# A minibinder for a Bifidobacterium Mu transposase domain-containing protein

A tryptophan on an exposed strand marks this site on the target, a Mu transposase domain-containing protein from Bifidobacterium. Nearby loops present a tyrosine, an aspartate and an arginine. All structures and binding outcomes here are computed, not measured.

Target sequence: PIGGLFAEEKAEMQPLPSKPYDAIRWEVRKADKDGRVQVDGNHYLAGPSWRCWTLDVALRAFDVTIRTQDGRTCARLPRVYGDSPATIRDPATLLPALGRKTNAWPDSTIRDDFPDKLRLAIDRMDAKARRNAFRLISRTSDACGFEPAVEAGEHLVEQGHPLDEASLTTMARRIASGEKPYEQTAPDLTGYDVFMQPRGTRERKEA

Starting 74-residue binder: GFSLKIRIPAKPKSREEADRRLEQLLDELLKLAREHGAKAKSITIYYDPEKETFNVEMEFKGDVKPFAKVLKAN

Folding the sequences together gives this model.
Amino acid sequence: PIGGLFAEEKAEMQPLPSKPYDAIRWEVRKADKDGRVQVDGNHYLAGPSWRCWTLDVALRAFDVTIRTQDGRTCARLPRVYGDSPATIRDPATLLPALGRKTNAWPDSTIRDDFPDKLRLAIDRMDAKARRNAFRLISRTSDACGFEPAVEAGEHLVEQGHPLDEASLTTMARRIASGEKPYEQTAPDLTGYDVFMQPRGTRERKEA
Amino acid sequence: GFSLKIRIPAKPKSREEADRRLEQLLDELLKLAREHGAKAKSITIYYDPEKETFNVEMEFKGDVKPFAKVLKAN
């Protein structure tokens, strides 16, 4: 044994209040059958695609990043201290799988993370429409965050507006920046009647 | 398993630079461990501004002697 070399083990630095700066603690964890890793008594969802994988977990003061060993990010999650009974998860991590297998939607726990009107609208979509919706929401979540993306979708559904990429992204960006969402289709209805008469046919106006 | 503690002198100019160097150091240590077959269980890195050091604590599964030699060579 090389006790001398490993005796460079210095006495542990005493934890001092607010002296050391943010630490990174990296650990290896095997995800369970649900795609969760357990660290310090808390369960973090890497995602269903990562079930039974051996994953890297980097813990920082306020977040946890879970990655594959070749560097792909599985999830970035808030860090929790103490024992939490709930799995810490970012619903956005579930969206790519739903875009590939939309028949998982009715039984997915992510359904509870969607606002009510958007969730019900997706419930009524066929498989092709769901696939498109999940792909759009996933892409918007990557750019703006999950909550702004689904809040934007909720507002569009409330207004009877289609879930198209331009509308969803524009509203989600405004929400993510702290601006209040506003009507995507709020033209003056009086002026609208006059405008519609000259065209009359292919107008995509919904009443 | 075995543990290894390393102190690396450093004077980063800002909190952001310190964080960036922590990330780089972690990636380098992980690369070295994998290249030399060391089975690291955990790596903790933090900066101590009073001592002006990055402090690394590593825990390993199994023998660390080959990896320790690589670290001393650096």
């Amino acid at each position: 044994p090389i006790g001398g070399l490993f005796a460079e083990e210095k006495a542990e630095m005493q934890p001092l209040p607010s002296k050391p700066y943010d630490a990174i603690r990296w650990e290896v964890r095997k995800a369970d059958k649900d795609g969760r890793v357990q660290v310090d008594g808390n369960h973090y969802l890497a995602g269903p695609s990562w079930r039974c994988w051996t994953l890297d977990v980097a813990l920082r003061a306020f977040d946890v990043t879970i990655r594959t060993q070749d560097g792909r990010t599985c999830a970035r999650l808030p860090r929790v201290y103490g024992d939490s009974p709930a799995t810490i998860r970012d619903p956005a991590t579930l969206l790519p799988a739903l875009g590939r297998k939309t028949n998982a939607w009715p039984d997915s726990t992510i359904r509870d993370d969607f606002p009510d009107k958007l969730r019900l609208a997706i419930d009524r979509m066929d498989a092709k429409a769901r696939r498109n919706a999940f792909r759009l929401i996933s892409r918007t979540s990557d750019a703006c965050g999950f909550e702004p993306a689904v809040e934007a979708g909720e507002h569009l559904v409330e207004q009877g507006h289609p879930l198209d990429e331009a509308s969803l992204t524009t509203m989600a960006r405004r929400i993510a920046s702290g601006e209040k969402p506003y009507e995507q289709t709020a033209p003056d209805l009086t002026g609208y009647d006059v405008f519609m008469q000259p065209r009359g046919t292919r107008e995509r106006k919904e009443a | 398993g075995f543990s290894l503690k390393i102190r690396i002198p450093a004077k980063p100019k800002s909190r952001e630079e310190a964080d960036r160097r922590l990330e780089q150091l972690l990636d380098e240590l992980l690369k070295l461990a994998r290249e030399h077959g060391a089975k690291a269980k955990s790596i903790t890195i933090y900066y101590d501004p009073e001592k002006e050091t990055f402090n690394v604590e590593m825990e390993f599964k199994g023998d660390v002697k080959p990896f320790a030699k690589v670290l001393k060579a650096n």

The binder pairs its second strand with the target's strand and lays its first helix alongside. Each mutant is made from, and compared with, the incumbent, the best design so far. Residues are the binder's unless assigned to the target.

## The paired strand and its surroundings

The first mutant has tryptophan in place of Lys41, isoleucine in place of Tyr46 and threonine in place of Asp48. Lys41 makes a backbone hydrogen bond with target Val28, Tyr46 rests on target Pro20 and Ala23, and Asp48 has no steady partner. Predicted affinity is lower than the incumbent's. No reliable pose emerges, and no single replacement can be blamed.

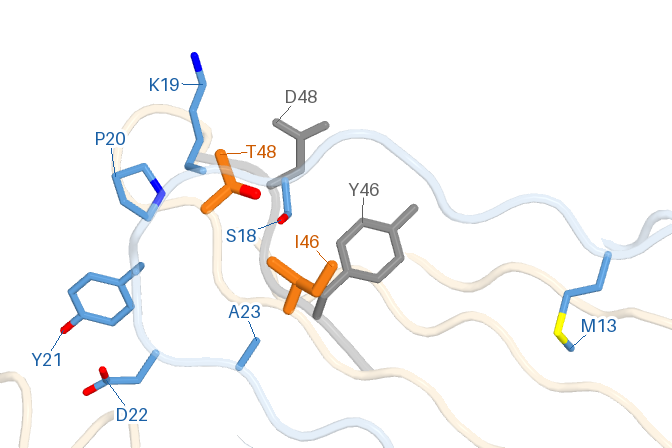
Isoleucine in place of Tyr46 and threonine in place of Asp48 near target Pro20 to Ala23, with old side chains gray, new ones orange and target residues blue. Throughout, dashed lines are the polar contacts of just the one model drawn; the text follows the consensus of the predictions, so the two can differ.

Next come valine in place of Lys41, lysine in place of Ser42 and arginine in place of Lys72. Lys41 pairs with target Val28, Ser42 touches target Glu27, and Lys72 is off the interface. Together they make a poorer predicted binder. Lysine might seem suited to the glutamate, but the pose is too uncertain to show any such pairing.

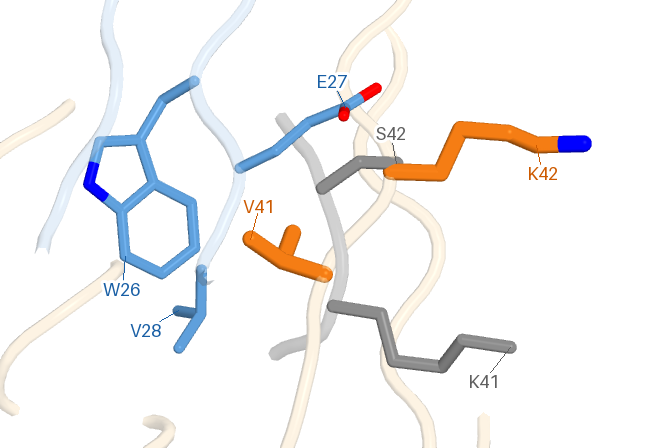
Valine in place of Lys41 and lysine in place of Ser42, beside target Trp26, Glu27 and Val28.

Another mutant combines tyrosine in place of Arg34, phenylalanine in place of Tyr47, isoleucine in place of Lys65 and serine in place of Lys72. Arg34 forms a salt bridge with target Asp56, Tyr47 bonds to the backbone of target Tyr21, and neither lysine engages the target. The set weakens modelled binding and leaves the pose unresolved. Losing the salt bridge is one possible cause.

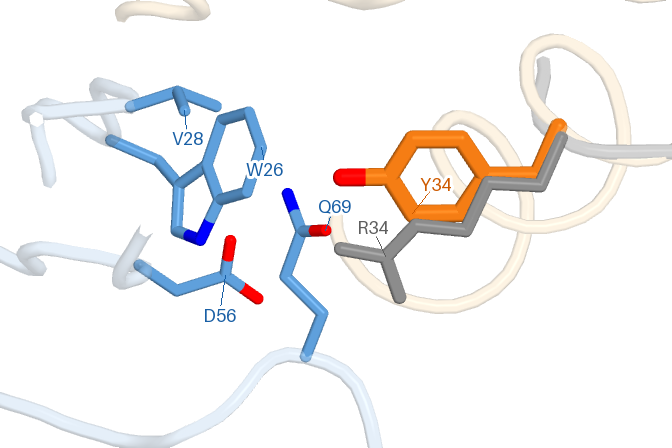
Tyrosine in place of Arg34, near target Trp26, Asp56 and Gln69.

Proline in place of Tyr46 alters the residue lying against target Pro20 and Ala23. The predicted grip is looser, with no dependable pose. Proline lacks a backbone NH and probably distorts the strand between Ile45 and Tyr47, both of which hydrogen-bond to the target's backbone.

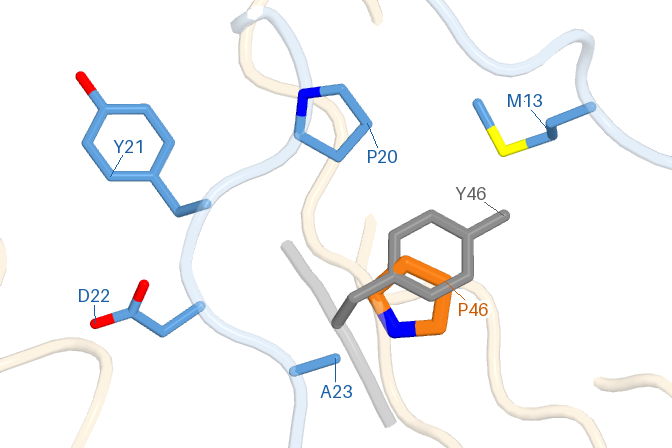
Proline in place of Tyr46, near target Pro20 to Ala23.

The next mutant carries leucine in place of Ile43, threonine in place of Tyr46, valine in place of Ala68 and arginine in place of Lys72. Ile43 bonds to the backbone of target Trp26 and packs against it, Tyr46 meets target Pro20 and Ala23, and the others make no steady contact. Predicted binding is roughly preserved, and the incumbent stays. In a shifted pose, Leu43 keeps both interactions, suggesting that another aliphatic side chain can serve. Thr46 touches target Tyr21 and hydrogen-bonds to target Asp22.

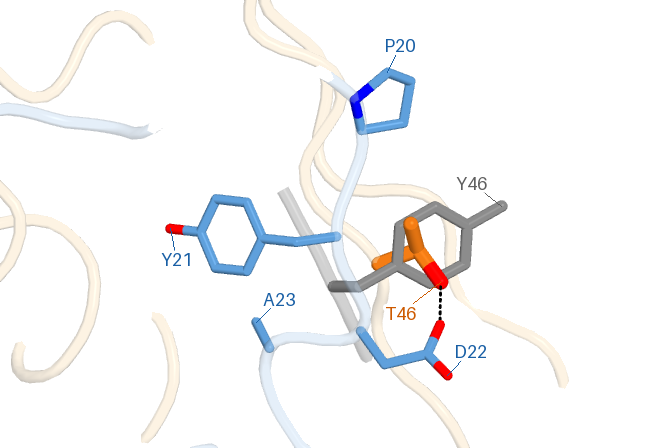
Threonine in place of Tyr46, near target Pro20 to Ala23.

Tyrosine in place of Lys5 changes a first-strand residue with no target partner. Computed affinity is about the same. The tyrosine finds no partner either, although the pose moves and Ser42 leaves target Glu27.

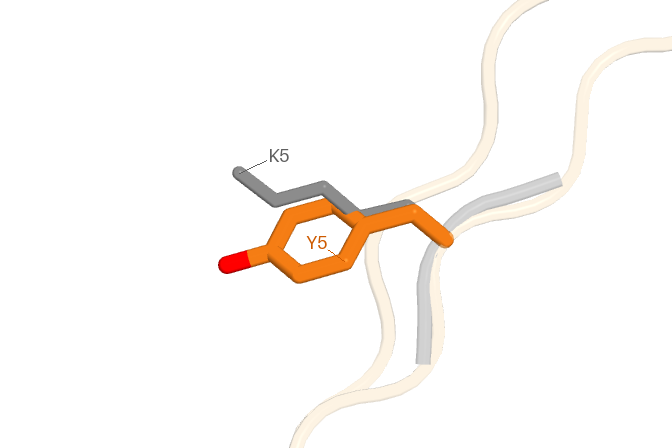
Tyrosine in place of Lys5, with no target residue close enough to draw.

Glutamine in place of Arg34, phenylalanine in place of Ser42 and isoleucine in place of Lys72 arrive together. The first two old residues contact target Asp56 and Glu27, respectively, and Lys72 contacts nothing on the target. The result is a poorer predicted binder without a trustworthy pose. Both mutants lacking Arg34 fare badly, though neither isolates it.

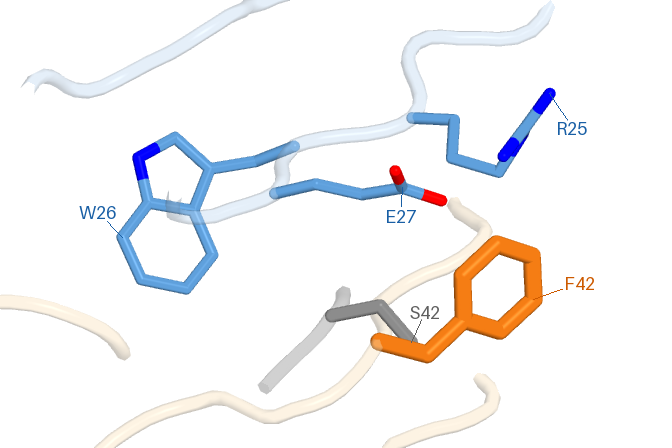
Phenylalanine in place of Ser42, beside target Arg25, Trp26 and Glu27.

Threonine in place of Ser42 adds a methyl group to the residue touching target Glu27. It strengthens predicted binding, and this mutant becomes the incumbent. Thr42 packs against target Arg25, and Tyr47 gains a backbone hydrogen bond with target Asp22 as the pose adjusts. Threonine's preference for strands may steady the pairing.

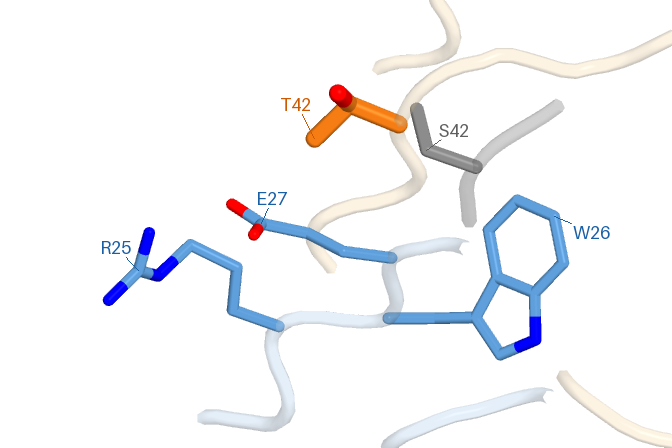
Threonine in place of Ser42, beside target Arg25, Trp26 and Glu27.

## The first helix and outlying positions

Valine in place of Ala18 enlarges a helix residue with no steady target contact. The modelled grip is tighter, and the valine is carried forward. It only grazes target Asp22, but the binder resettles with Leu22 against target Ile24, so the benefit may be indirect.

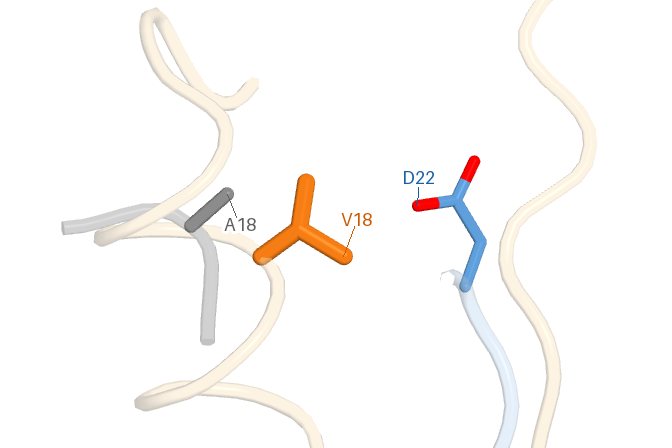
Valine in place of Ala18, near target Asp22.

Glutamine in place of Leu22 makes a polar residue of one that rests on target Asp22, Ala23 and Ile24. Predicted binding is essentially preserved, so leucine stays. Gln22 still touches target Ile24 and hydrogen-bonds to target Arg60 and the backbone of target Asp22, while Thr42 loses target Arg25. The gains and losses may cancel.

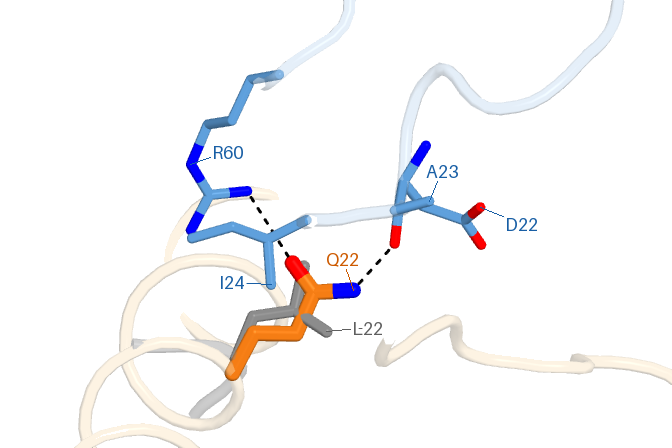
Glutamine in place of Leu22, among target Asp22, Ala23, Ile24 and Arg60.

Arginine in place of Lys69 keeps the charge at a second-helix position off the interface. Predicted affinity is much the same. The pose shifts, but the arginine also has no steady target partner.

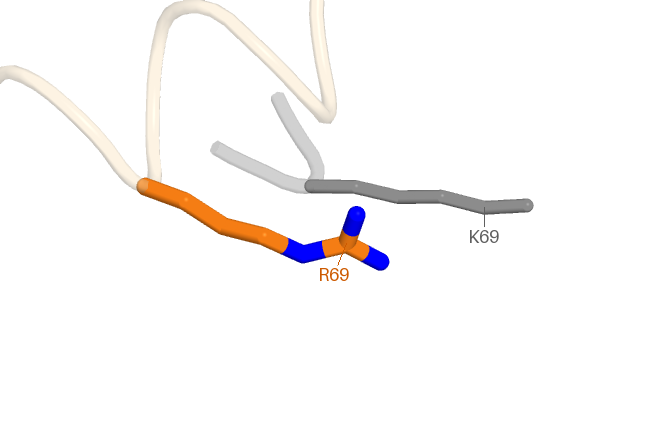
Arginine in place of Lys69, with no target residue close enough to draw.

Lysine in place of Arg7 alters another residue without steady contact, on the first strand. This makes a roughly equivalent binder in the prediction and is not kept. Lys7 merely brushes target Leu5 and Glu8, probably too lightly to matter.

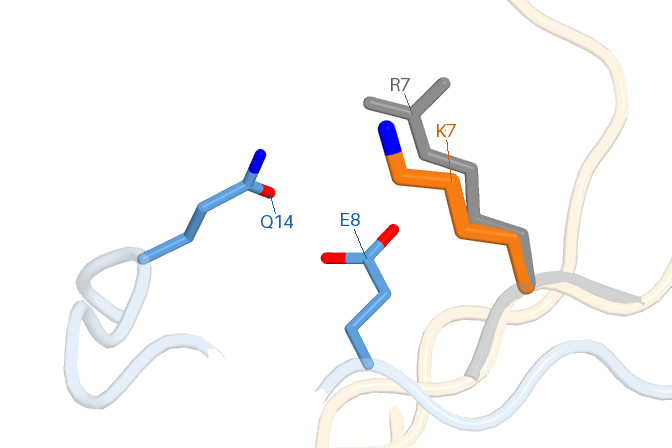
Lysine in place of Arg7, near target Glu8 and Gln14.

Glutamine in place of Leu22 returns, with arginine in place of Lys11, asparagine in place of His36 and alanine in place of Val64. Only Leu22 touches the target, at its Asp22 to Ile24. The combination makes predicted binding stronger and becomes the incumbent. Gln22 repeats its hydrogen bonds, and Asp19 gains a backbone hydrogen bond to target Arg60. Leu26 leaves target Ile24, and Tyr47 loses its bond to target Asp22. Glutamine alone is neutral and the other new residues make no steady contact, so the source of the gain is unclear.

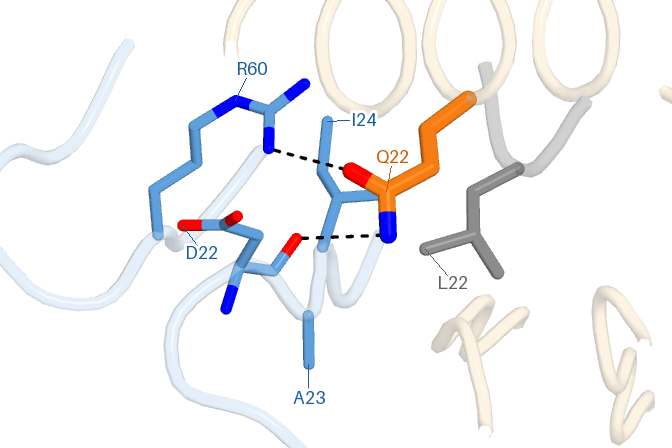
Glutamine in place of Leu22, with target Asp22, Ala23, Ile24 and Arg60.

## The target's Tyr21 loop

Threonine in place of Tyr46, which now rests on target Ala23, is tried alone. Predicted binding weakens. Thr46 still touches that alanine in a shifted pose, but lacks the hydrogen bond to target Asp22 seen in the earlier combination. Its effect may depend on the rest of the design.

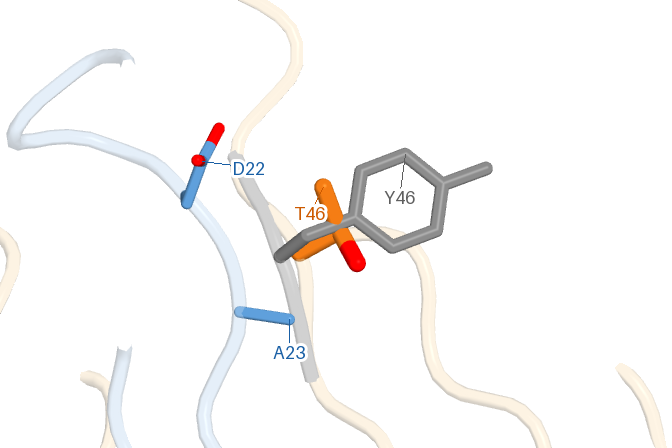
Threonine in place of Tyr46, near target Asp22 and Ala23.

Alanine in place of Arg15 comes with glutamate in place of Gln24 and glutamine in place of Glu35. Arg15 packs on target Tyr21 and Asp22, forming a salt bridge with the latter, while the other two have no steady partners. The modelled grip is tighter, and all three are carried forward. Ala15 retains only the tyrosine contact, and Tyr46 leaves target Ala23. The salt bridge appears dispensable, but the contacts do not explain the gain.

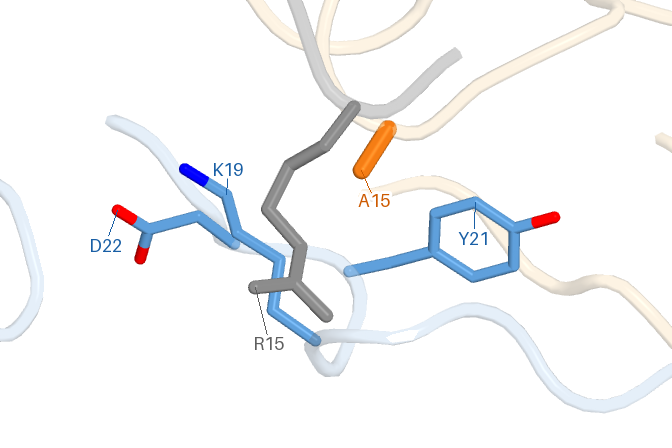
Alanine in place of Arg15, near target Lys19, Tyr21 and Asp22.

Tryptophan in place of Ala15 puts a large ring where a methyl group meets target Tyr21. Predicted binding is greatly diminished. Trp15 lies against target Leu16, Lys19 and Asp22, and Tyr46 regains target Ala23, but positions 15, 18 and 47 all lose target Tyr21. The rigid bulk probably disrupts packing that alanine and flexible arginine both allow.

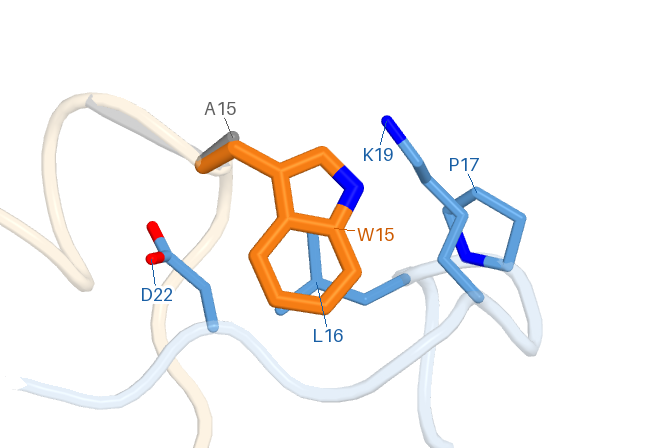
Tryptophan in place of Ala15, near target Leu16, Pro17, Lys19 and Asp22.

## The target's Arg60 and Trp26

Proline in place of Asp19 removes a negative charge that lies close to target Asp22 but forms a salt bridge with target Arg60. Computed affinity is lower. Only the backbone hydrogen bond to the arginine survives, and Val18, Tyr47 and Pro49 come away from target Tyr21. The lost bridge and proline's strain on the helix probably outweigh any relief from repulsion.

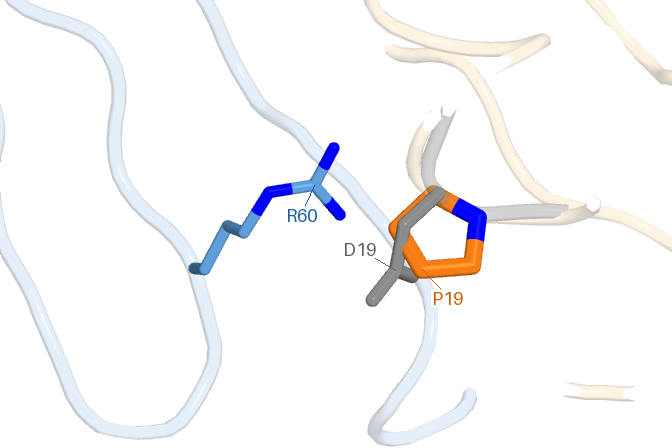
Proline in place of Asp19, beside target Arg60.

Threonine in place of Ile43 makes the residue against target Trp26 smaller and more polar. It yields a far poorer predicted binder. The backbone hydrogen bond remains, but packing on the tryptophan disappears, and Asp19 and Gln22 lose their hydrogen bonds to target Arg60. Since leucine is tolerated in a combination, hydrophobic bulk here seems to anchor the wider interface.

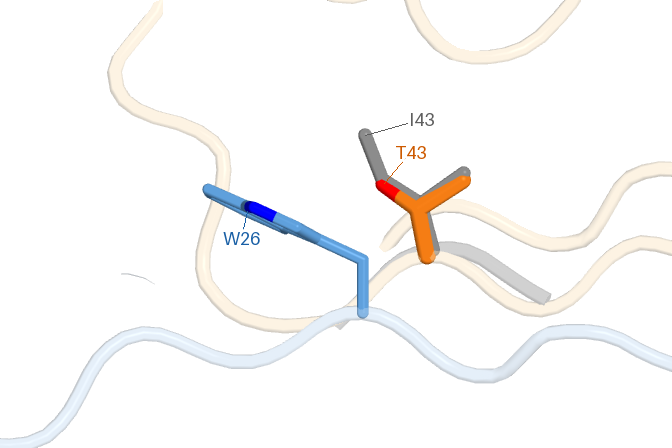
Threonine in place of Ile43, beside target Trp26.

## The interface as a whole

The best design is the mutant that introduces Ala15, Glu24 and Gln35, and it inherits Arg11, Val18, Gln22, Asn36, Thr42 and Ala64. Its predicted binding is far stronger than the starting design's, and its interface is modelled with confidence.

Final sequence: GFSLKIRIPARPKSAEEVDRRQEELLDELLKLARQNGAKAKTITIYYDPEKETFNVEMEFKGDAKPFAKVLKAN

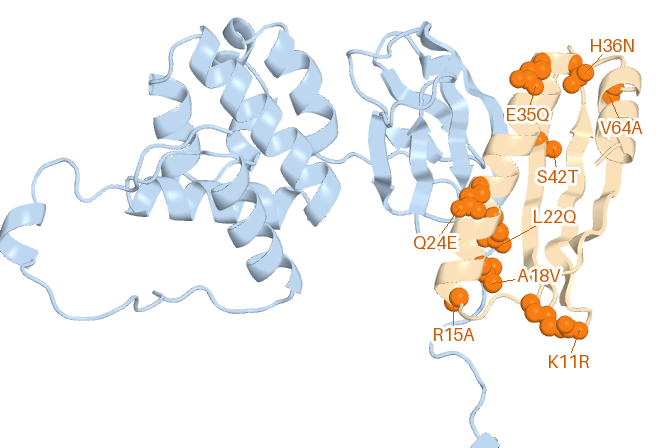
The final complex, with the target pale blue, the binder pale orange and side chains that differ from the start as orange spheres.

The predictions favor a regular strand bonded to the backbone of target Ile24 and Trp26 through Ile43 and Ile45, with threonine at 42 and tyrosine retained at 46. Target Trp26 takes hydrophobic cover from Leu26, Leu30, Ala40 and a sizeable aliphatic residue at 43. Target Tyr21 suits compact side chains at 15 and 18, alongside Tyr47 and Pro49.

Around these patches, the favored design offers Asp19, Gln22 and Glu23 to target Arg60, Asp27 to target Arg67, and Arg34 to target Asp56, though only positions 19 and 22 are tested singly. The predictions argue against proline at 19 or 46, tryptophan at 15, and a small polar side chain at 43.